Substitutions in a nanobody directed at a Capnocytophaga DUF2750 protein

The nanobody covers a largely helical surface of the DUF2750 domain-containing protein from Capnocytophaga, where aromatic and aliphatic side chains lie among acidic ones, beside a loop bearing a lysine. All structures and binding effects described here come from computation, and none has been measured. Residues are numbered sequentially along each chain, without an antibody numbering scheme.

Target sequence: MHDFIQKIIENKLLFTLKKNEEQAVCSSNDFIIEQTGEALAVFPFWSDKSLAESCKKEEWKSYQVSEIPLSEFIEFWCLGMYEDSIVAGINFDENLYGQEENPMELLKKIINEIEKSNTKITFKNFKSIKHLKNYLETEE

Starting nanobody: QLQLVESGGGLVQAGGSMRLSCAASGTIDLYTIGWHRQAPGKQRELVAKISYVATYYDDSVKGRFTISRDNTKNTVYLQMNSLKVEDTAVYYCAATLVGKRNKEYWGQGTQVTVSS

Structure prediction before any mutation:
Amino acid sequence: MHDFIQKIIENKLLFTLKKNEEQAVCSSNDFIIEQTGEALAVFPFWSDKSLAESCKKEEWKSYQVSEIPLSEFIEFWCLGMYEDSIVAGINFDENLYGQEENPMELLKKIINEIEKSNTKITFKNFKSIKHLKNYLETEE
Amino acid sequence: QLQLVESGGGLVQAGGSMRLSCAASGTIDLYTIGWHRQAPGKQRELVAKISYVATYYDDSVKGRFTISRDNTKNTVYLQMNSLKVEDTAVYYCAATLVGKRNKEYWGQGTQVTVSS
């Protein structure tokens, strides 16, 4: 987890798998939908392009590695995944083994590391990392 | 306060197509937008919704309806194909602010009538 966060902040981007506009998805091992008892959907993310490439097999064989700017991941992906109850898969190996994380908890960890490192990030809908942090801390 | 205005409803023959539009008064970037419908004497039901990362469709409309969004125009569309008489309803656009489940905005609705 920490290594993933360090790399994506350093590079200001991360990777996923897509087939045209179709996002790669698998079933969670750790999270279920309360209403149905079914596993939550997982979207996979990688800090390294080569790790993502190693997962292009079986059902993801025809998928391509897609770049995500860190600012879009923070502002749109994590928030959208939280809203849609989609879990983040983190640095899955070629056997699809890896950590799963709640997107809101992942987002909070990323924000904390950005603040510690004084990394500059520009957002579309937030004035600053502090504005985004305050948005997340306000009760819904 | 976000305001939503639906348009594109009307009368269509069964098997036909229709596109609904939901125009927002401001940016929709941080919203999940949904289409709901209410037939006479029925409860309002979710038909489709779209967030930044995913779409959802009710089973009754899968393969026939497509939801899309154009954030540059602050507009969400519902393309309805292979329409059935059972699709007759008032269609409402709703917006929920991501991460703020109690911040919900509704349009006034647009009538869709499918004739045999």

In the binder's CDR1, Asp29 forms a salt bridge with target Lys124, and Leu30 rests on target Asn125 and Phe126. In CDR2, Ser51, Tyr52 and Val53 meet the target's helical stretch from Phe76 to Asp84. In CDR3, Val98 and Lys100 both reach target Tyr135. This design is the first lead, and every substitution is made in the binder.

(1) Changing lysine 100 to arginine is predicted to be deleterious. Lysine hydrogen-bonds to the target backbone at Tyr135 and Thr138. Arginine lies against both residues and bonds to Thr138, but gives up those backbone bonds, which may explain the loss despite the conserved charge.

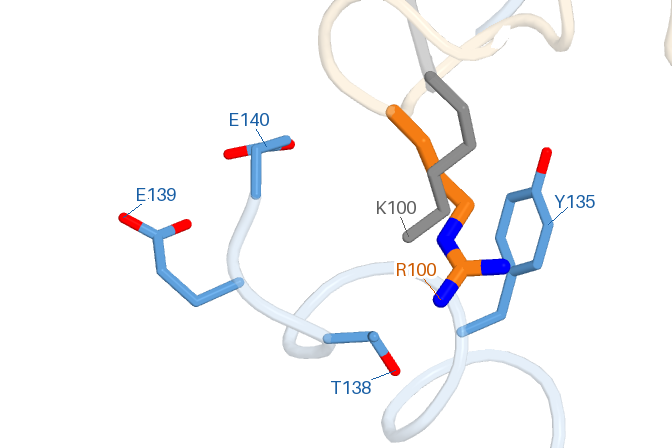
Lysine 100 to arginine, with the old side chain in gray, the new one in orange, and target residues, including Tyr135 and Thr138, in blue. Here and below, any dashes link polar atoms that lie close in one sampled model; the discussion ignores those that don't recur across predictions.

(2) With serine 51 to lysine and tyrosine 52 to isoleucine, computed binding goes down sharply. In the current lead, the serine bonds to target Asp84 and the tyrosine rests on target Phe76 and Trp77. The candidate cannot be placed reliably, so crowding by lysine and loss of the aromatic ring remain only possible causes.

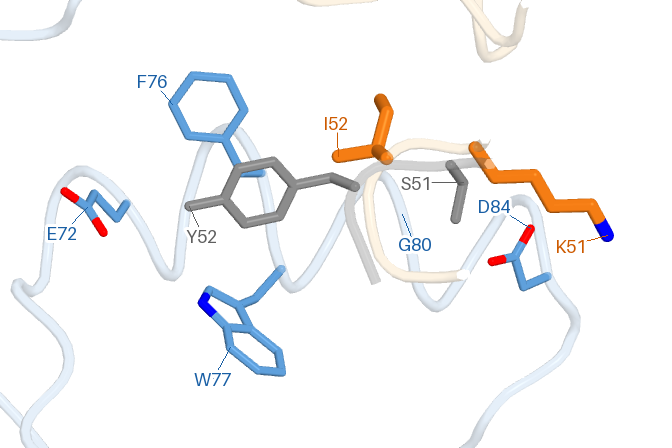
Serine 51 to lysine and tyrosine 52 to isoleucine, near target Phe76, Trp77 and Asp84.

(3) Aspartate 29 to lysine, paired with tyrosine 52 to arginine, is expected to reduce affinity greatly. No dependable binding mode emerges. Plausibly, lysine repels target Lys124, while arginine is a poor substitute on the aromatic patch.

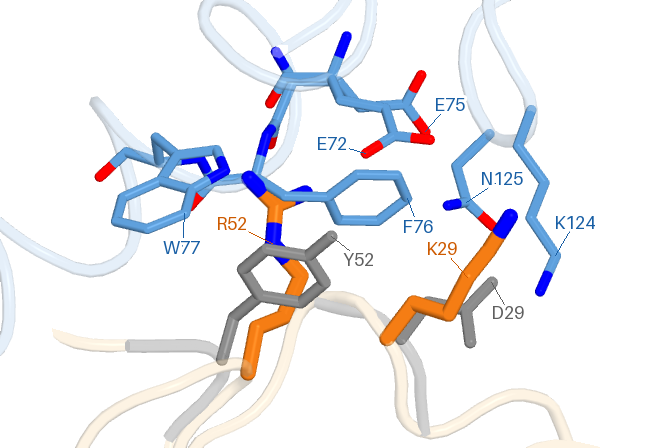
Aspartate 29 to lysine and tyrosine 52 to arginine, overlaid on the earlier pose beside target Trp77 and Lys124.

(4) Valine 98 to phenylalanine with asparagine 102 to tyrosine is computed to be highly unfavorable. The valine sits against target Leu79 and Glu83, whereas the asparagine only grazes target Glu140. A ring may be too large for the valine's place, but the candidate's geometry is uncertain and neither substitution is isolated.

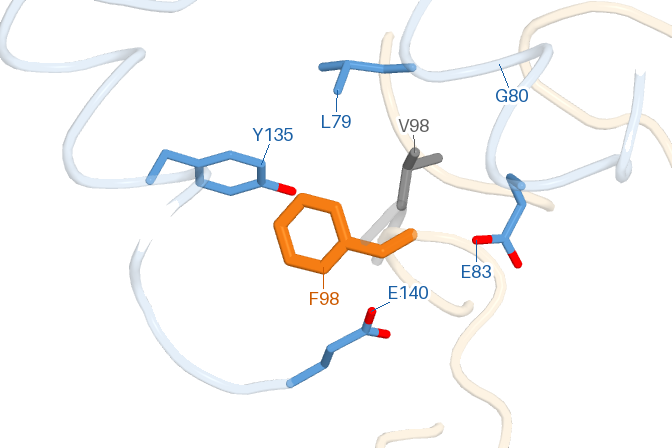
Valine 98 to phenylalanine, superimposed on the earlier pose near target Leu79, Glu83 and Tyr135.

(5) Threonine 32 to arginine is expected to reduce affinity. Threonine makes only marginal contact with target Glu83. Arginine could in principle pair with that acid, but the complex is not modelled with confidence, and the contacts leave the result unexplained.

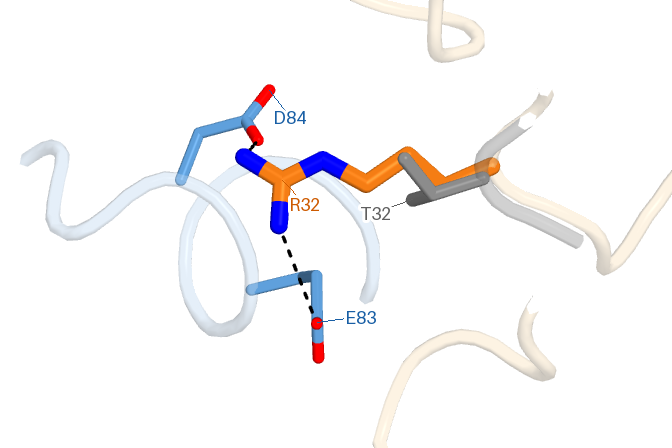
Threonine 32 to arginine, beside target Glu83 and Asp84.

(6) On changing valine 53 to leucine, the modelled interface deteriorates severely. Valine nestles among target Trp77, Gly80, Met81 and Asp84, while the leucine candidate finds no convincing position. The site appears too tight for a side chain one carbon larger and differently branched.

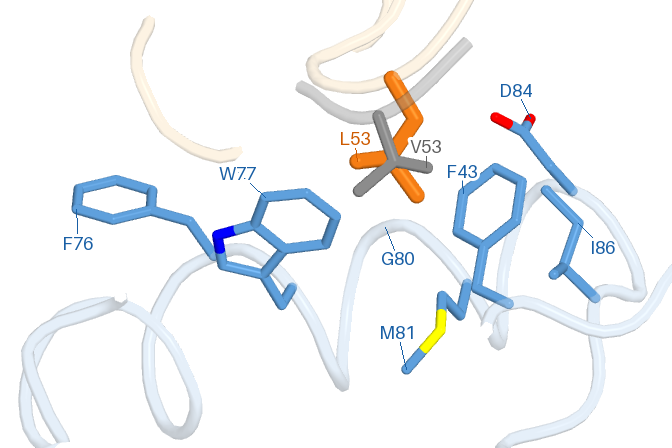
Valine 53 to leucine, among target Trp77, Gly80, Met81 and Asp84.

(7) Valine 98 to proline is predicted to be beneficial, and this candidate becomes the current lead. Proline keeps the contact with target Leu79 and the backbone bond to target Tyr135, though it draws away from target Glu83. Binder Leu30 gains contact with target Glu75 and Phe76, while binder Asp29 loses its packing against target Asn125. Because proline restricts the backbone, it may hold CDR3 in a suitable shape.

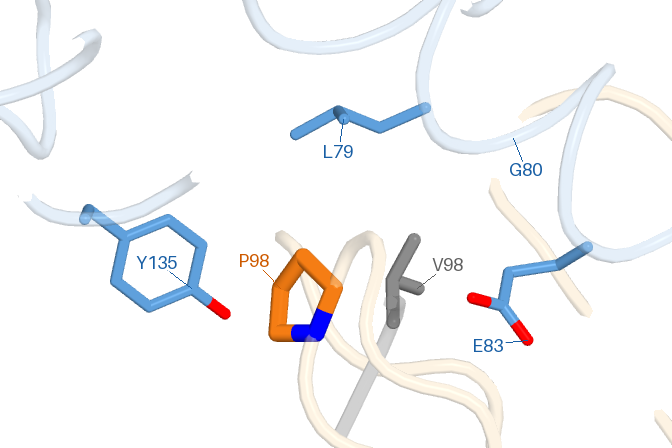
Valine 98 to proline, with target Leu79, Glu83 and Tyr135.

(8) Combining aspartate 29 to lysine with tyrosine 52 to phenylalanine is computed to be strongly unfavorable. The resulting structure is too uncertain to interpret. Phenylalanine preserves the ring, so the likelier cause is the charge reversal, which would break the salt bridge to target Lys124.

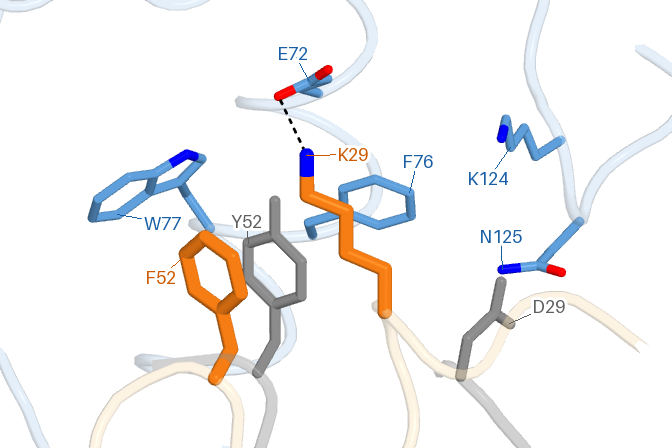
Aspartate 29 to lysine and tyrosine 52 to phenylalanine, near target Phe76, Trp77 and Lys124.

(9) After proline 98 to aspartate and glycine 99 to leucine, computed binding goes down steeply. In the current lead, proline touches target Leu79 and the glycine backbone bonds to target Glu83. The new contacts cannot be established, but aspartate would bring a negative charge close to both a hydrophobic residue and an acid.

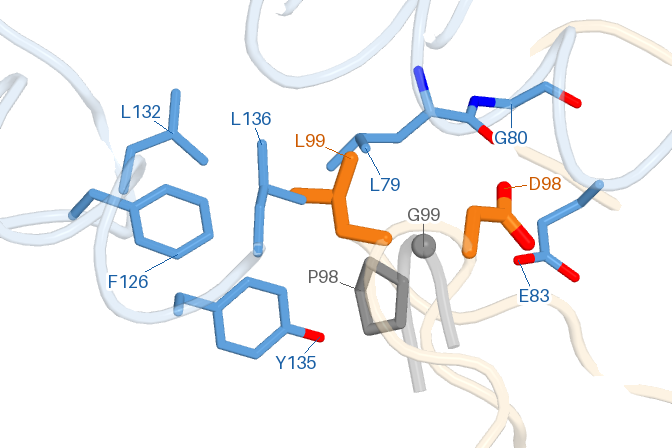
Proline 98 to aspartate and glycine 99 to leucine, laid over the earlier pose near target Leu79, Glu83 and Leu136.

(10) Aspartate 29 to tryptophan together with serine 51 to histidine is predicted to be severely deleterious. Rings replace the small polar partners of target Lys124 and Asp84, and no trustworthy arrangement results. Lost bonds or added bulk at either site could be responsible.

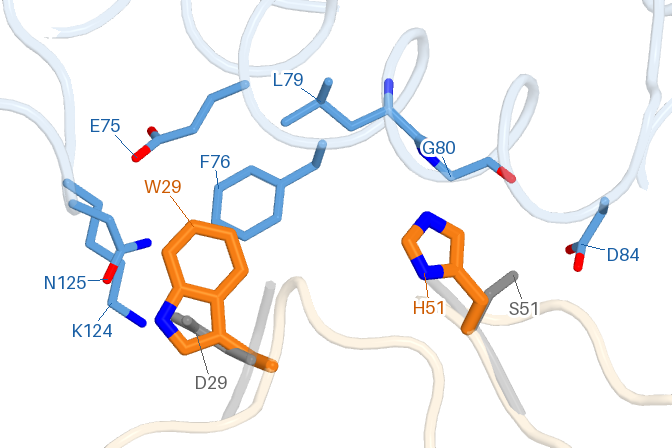
Aspartate 29 to tryptophan and serine 51 to histidine, overlaid on the earlier pose with target Asp84, Lys124 and Asn125.

(11) With aspartate 29 to asparagine and tyrosine 52 to methionine, the modelled interface deteriorates markedly. Asparagine lacks the charge that pairs with target Lys124, and methionine lacks the flat ring that meets target Phe76 and Trp77. Either loss may matter, although the binder's placement is unresolved.

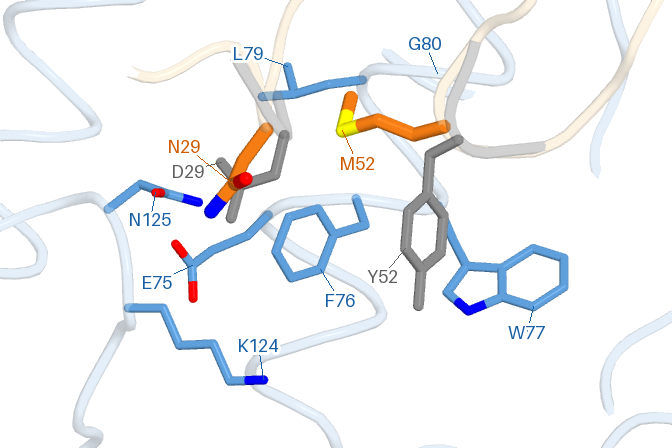
Aspartate 29 to asparagine and tyrosine 52 to methionine, beside target Phe76, Trp77 and Lys124.

(12) Leucine 97 to lysine with glycine 99 to leucine is expected to enhance affinity, and both pass into the current lead. Position 97 stays peripheral. Binder Leu99 retains the backbone bond to target Glu83, adds one to target Glu140, and lays its side chain against target Tyr82, Met104 and Leu136. Binder Asn102 also meets target Glu140. Covering this hydrophobic patch probably contributes, though the substitutions are not separated. The result also casts suspicion on the aspartate in candidate 9, which carries the same leucine.

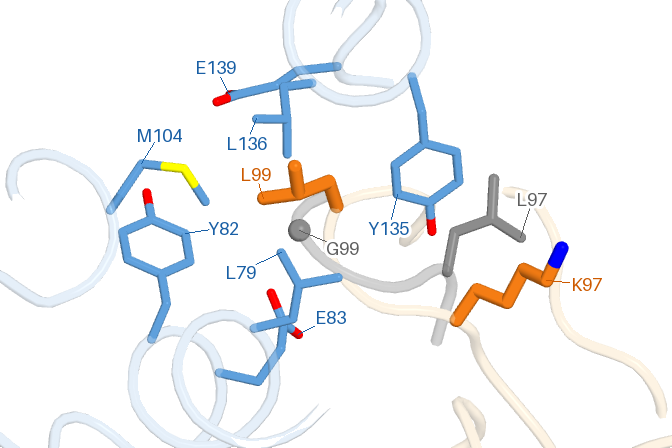
Leucine 97 to lysine and glycine 99 to leucine, with target Tyr82, Met104, Tyr135 and Leu136.

(13) When alanine 54 to serine accompanies lysine 100 to arginine, computed binding goes up, and both are carried forward. Serine turns a glancing contact with target Asp84 into a hydrogen bond. Arginine keeps the interactions with target Tyr135 and one bond to target Thr138, but loses the bond to that residue's backbone and the packing against target Glu140. Elsewhere, binder Tyr52 now bonds to target Glu72, and binder Leu99 reaches target Tyr135. Since arginine alone is unfavorable in candidate 1, serine is the likelier contributor, although the surrounding loop has since changed.

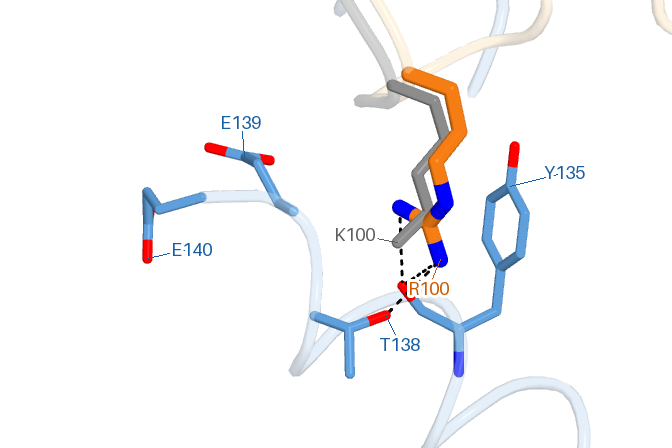
Lysine 100 to arginine, near target Tyr135, Thr138 and Glu140.

(14) Tyrosine 52 to phenylalanine is predicted to be roughly neutral, so the current lead keeps tyrosine. The ring still covers target Phe76 and Trp77, and packing replaces the hydrogen bond to target Glu72. Binder Arg101 gains a backbone bond, and binder Lys103 a salt bridge, with target Glu140. The hydroxyl thus seems dispensable, which further implicates the charge reversal in candidate 8.

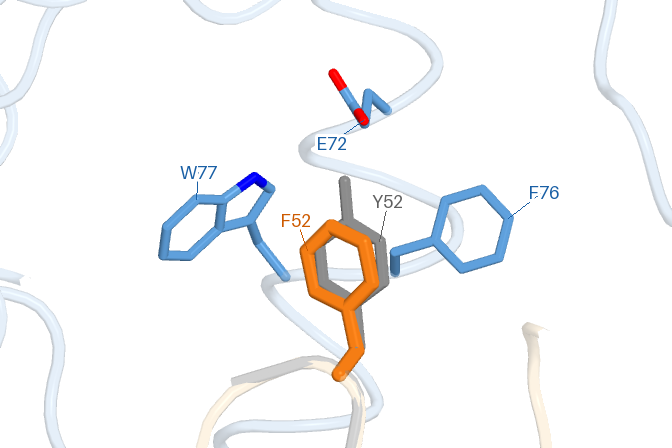
Tyrosine 52 to phenylalanine, against target Glu72, Phe76 and Trp77.

(15) Serine 54 to glycine plus proline 98 to threonine is expected to reduce affinity substantially. Glycine forfeits the bond to target Asp84. Threonine maintains contact with target Leu79 and Tyr135 but not Glu83, which proline touches in the current lead, and binder Leu99 withdraws from target Met104 and Leu136. Both the missing bond and a looser CDR3 may contribute.

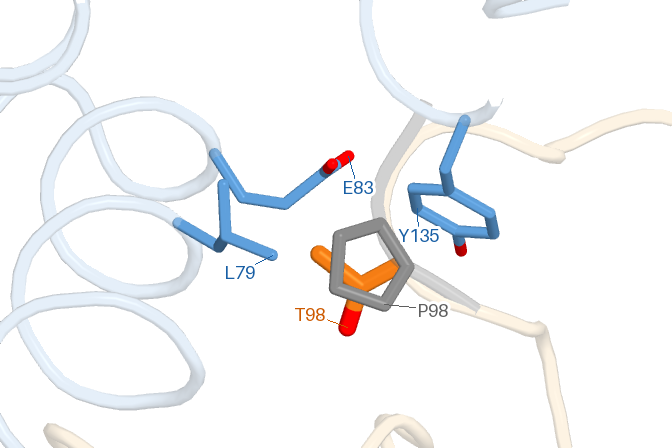
Proline 98 to threonine, with target Leu79, Glu83 and Tyr135.

(16) The pairing of serine 54 to leucine and proline 98 to leucine is computed to be very unfavorable. Binder Leu54 lies against target Asp84 and Ile86 without a hydrogen bond, and binder Leu98 loses target Leu79. Binder Val53 and Leu99 also part from target Asp84 and Leu136, respectively. New packing by binder Asp29 and Lys97 does not compensate, suggesting that the added bulk disturbs a close fit.

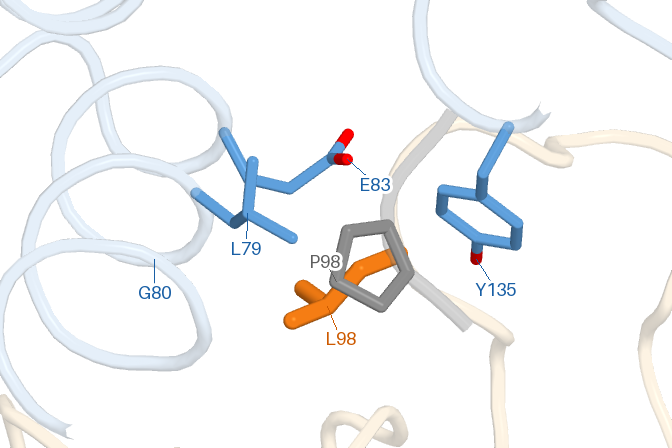
Proline 98 to leucine, beside target Leu79, Glu83 and Tyr135.

The best design overall is candidate 13, which is predicted to bind far better than the starting nanobody. It carries alanine 54 to serine, leucine 97 to lysine, valine 98 to proline, glycine 99 to leucine and lysine 100 to arginine.

Final nanobody: QLQLVESGGGLVQAGGSMRLSCAASGTIDLYTIGWHRQAPGKQRELVAKISYVSTYYDDSVKGRFTISRDNTKNTVYLQMNSLKVEDTAVYYCAATKPLRRNKEYWGQGTQVTVSS

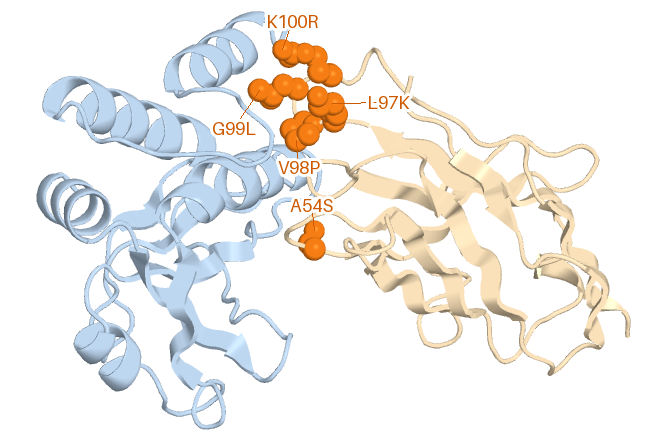
The final complex, with the target in pale blue, the binder in pale orange, and side chains that differ from the start as orange spheres.

Against this target, the predictions favor a binder that engages all three loops. In CDR1, they favor aspartate at position 29, facing target Lys124 and Asn125, with binder Leu30 resting on target Phe76 and Phe126. In CDR2, they favor an aromatic ring at 52 over target Phe76 and Trp77, a compact valine at 53, and small hydrogen-bond donors at 51 and 54 for target Asp84. In CDR3, the preferred combination is proline at 98 against target Leu79 and leucine at 99 on target Tyr82, Met104 and Leu136. Binder Arg100 and Arg101 complete the interface, the first bonding to target Tyr135 and Thr138 and the second forming a salt bridge with target Glu83, although arginine shows no isolated advantage over lysine at 100.

The predictions disfavor leucine at binder position 53 and arginine at 32. On the less direct evidence of paired substitutions, they also disfavor removing the negative charge at 29 or the ring at 52, enlarging either serine, and placing a bulky or polar side chain at 98.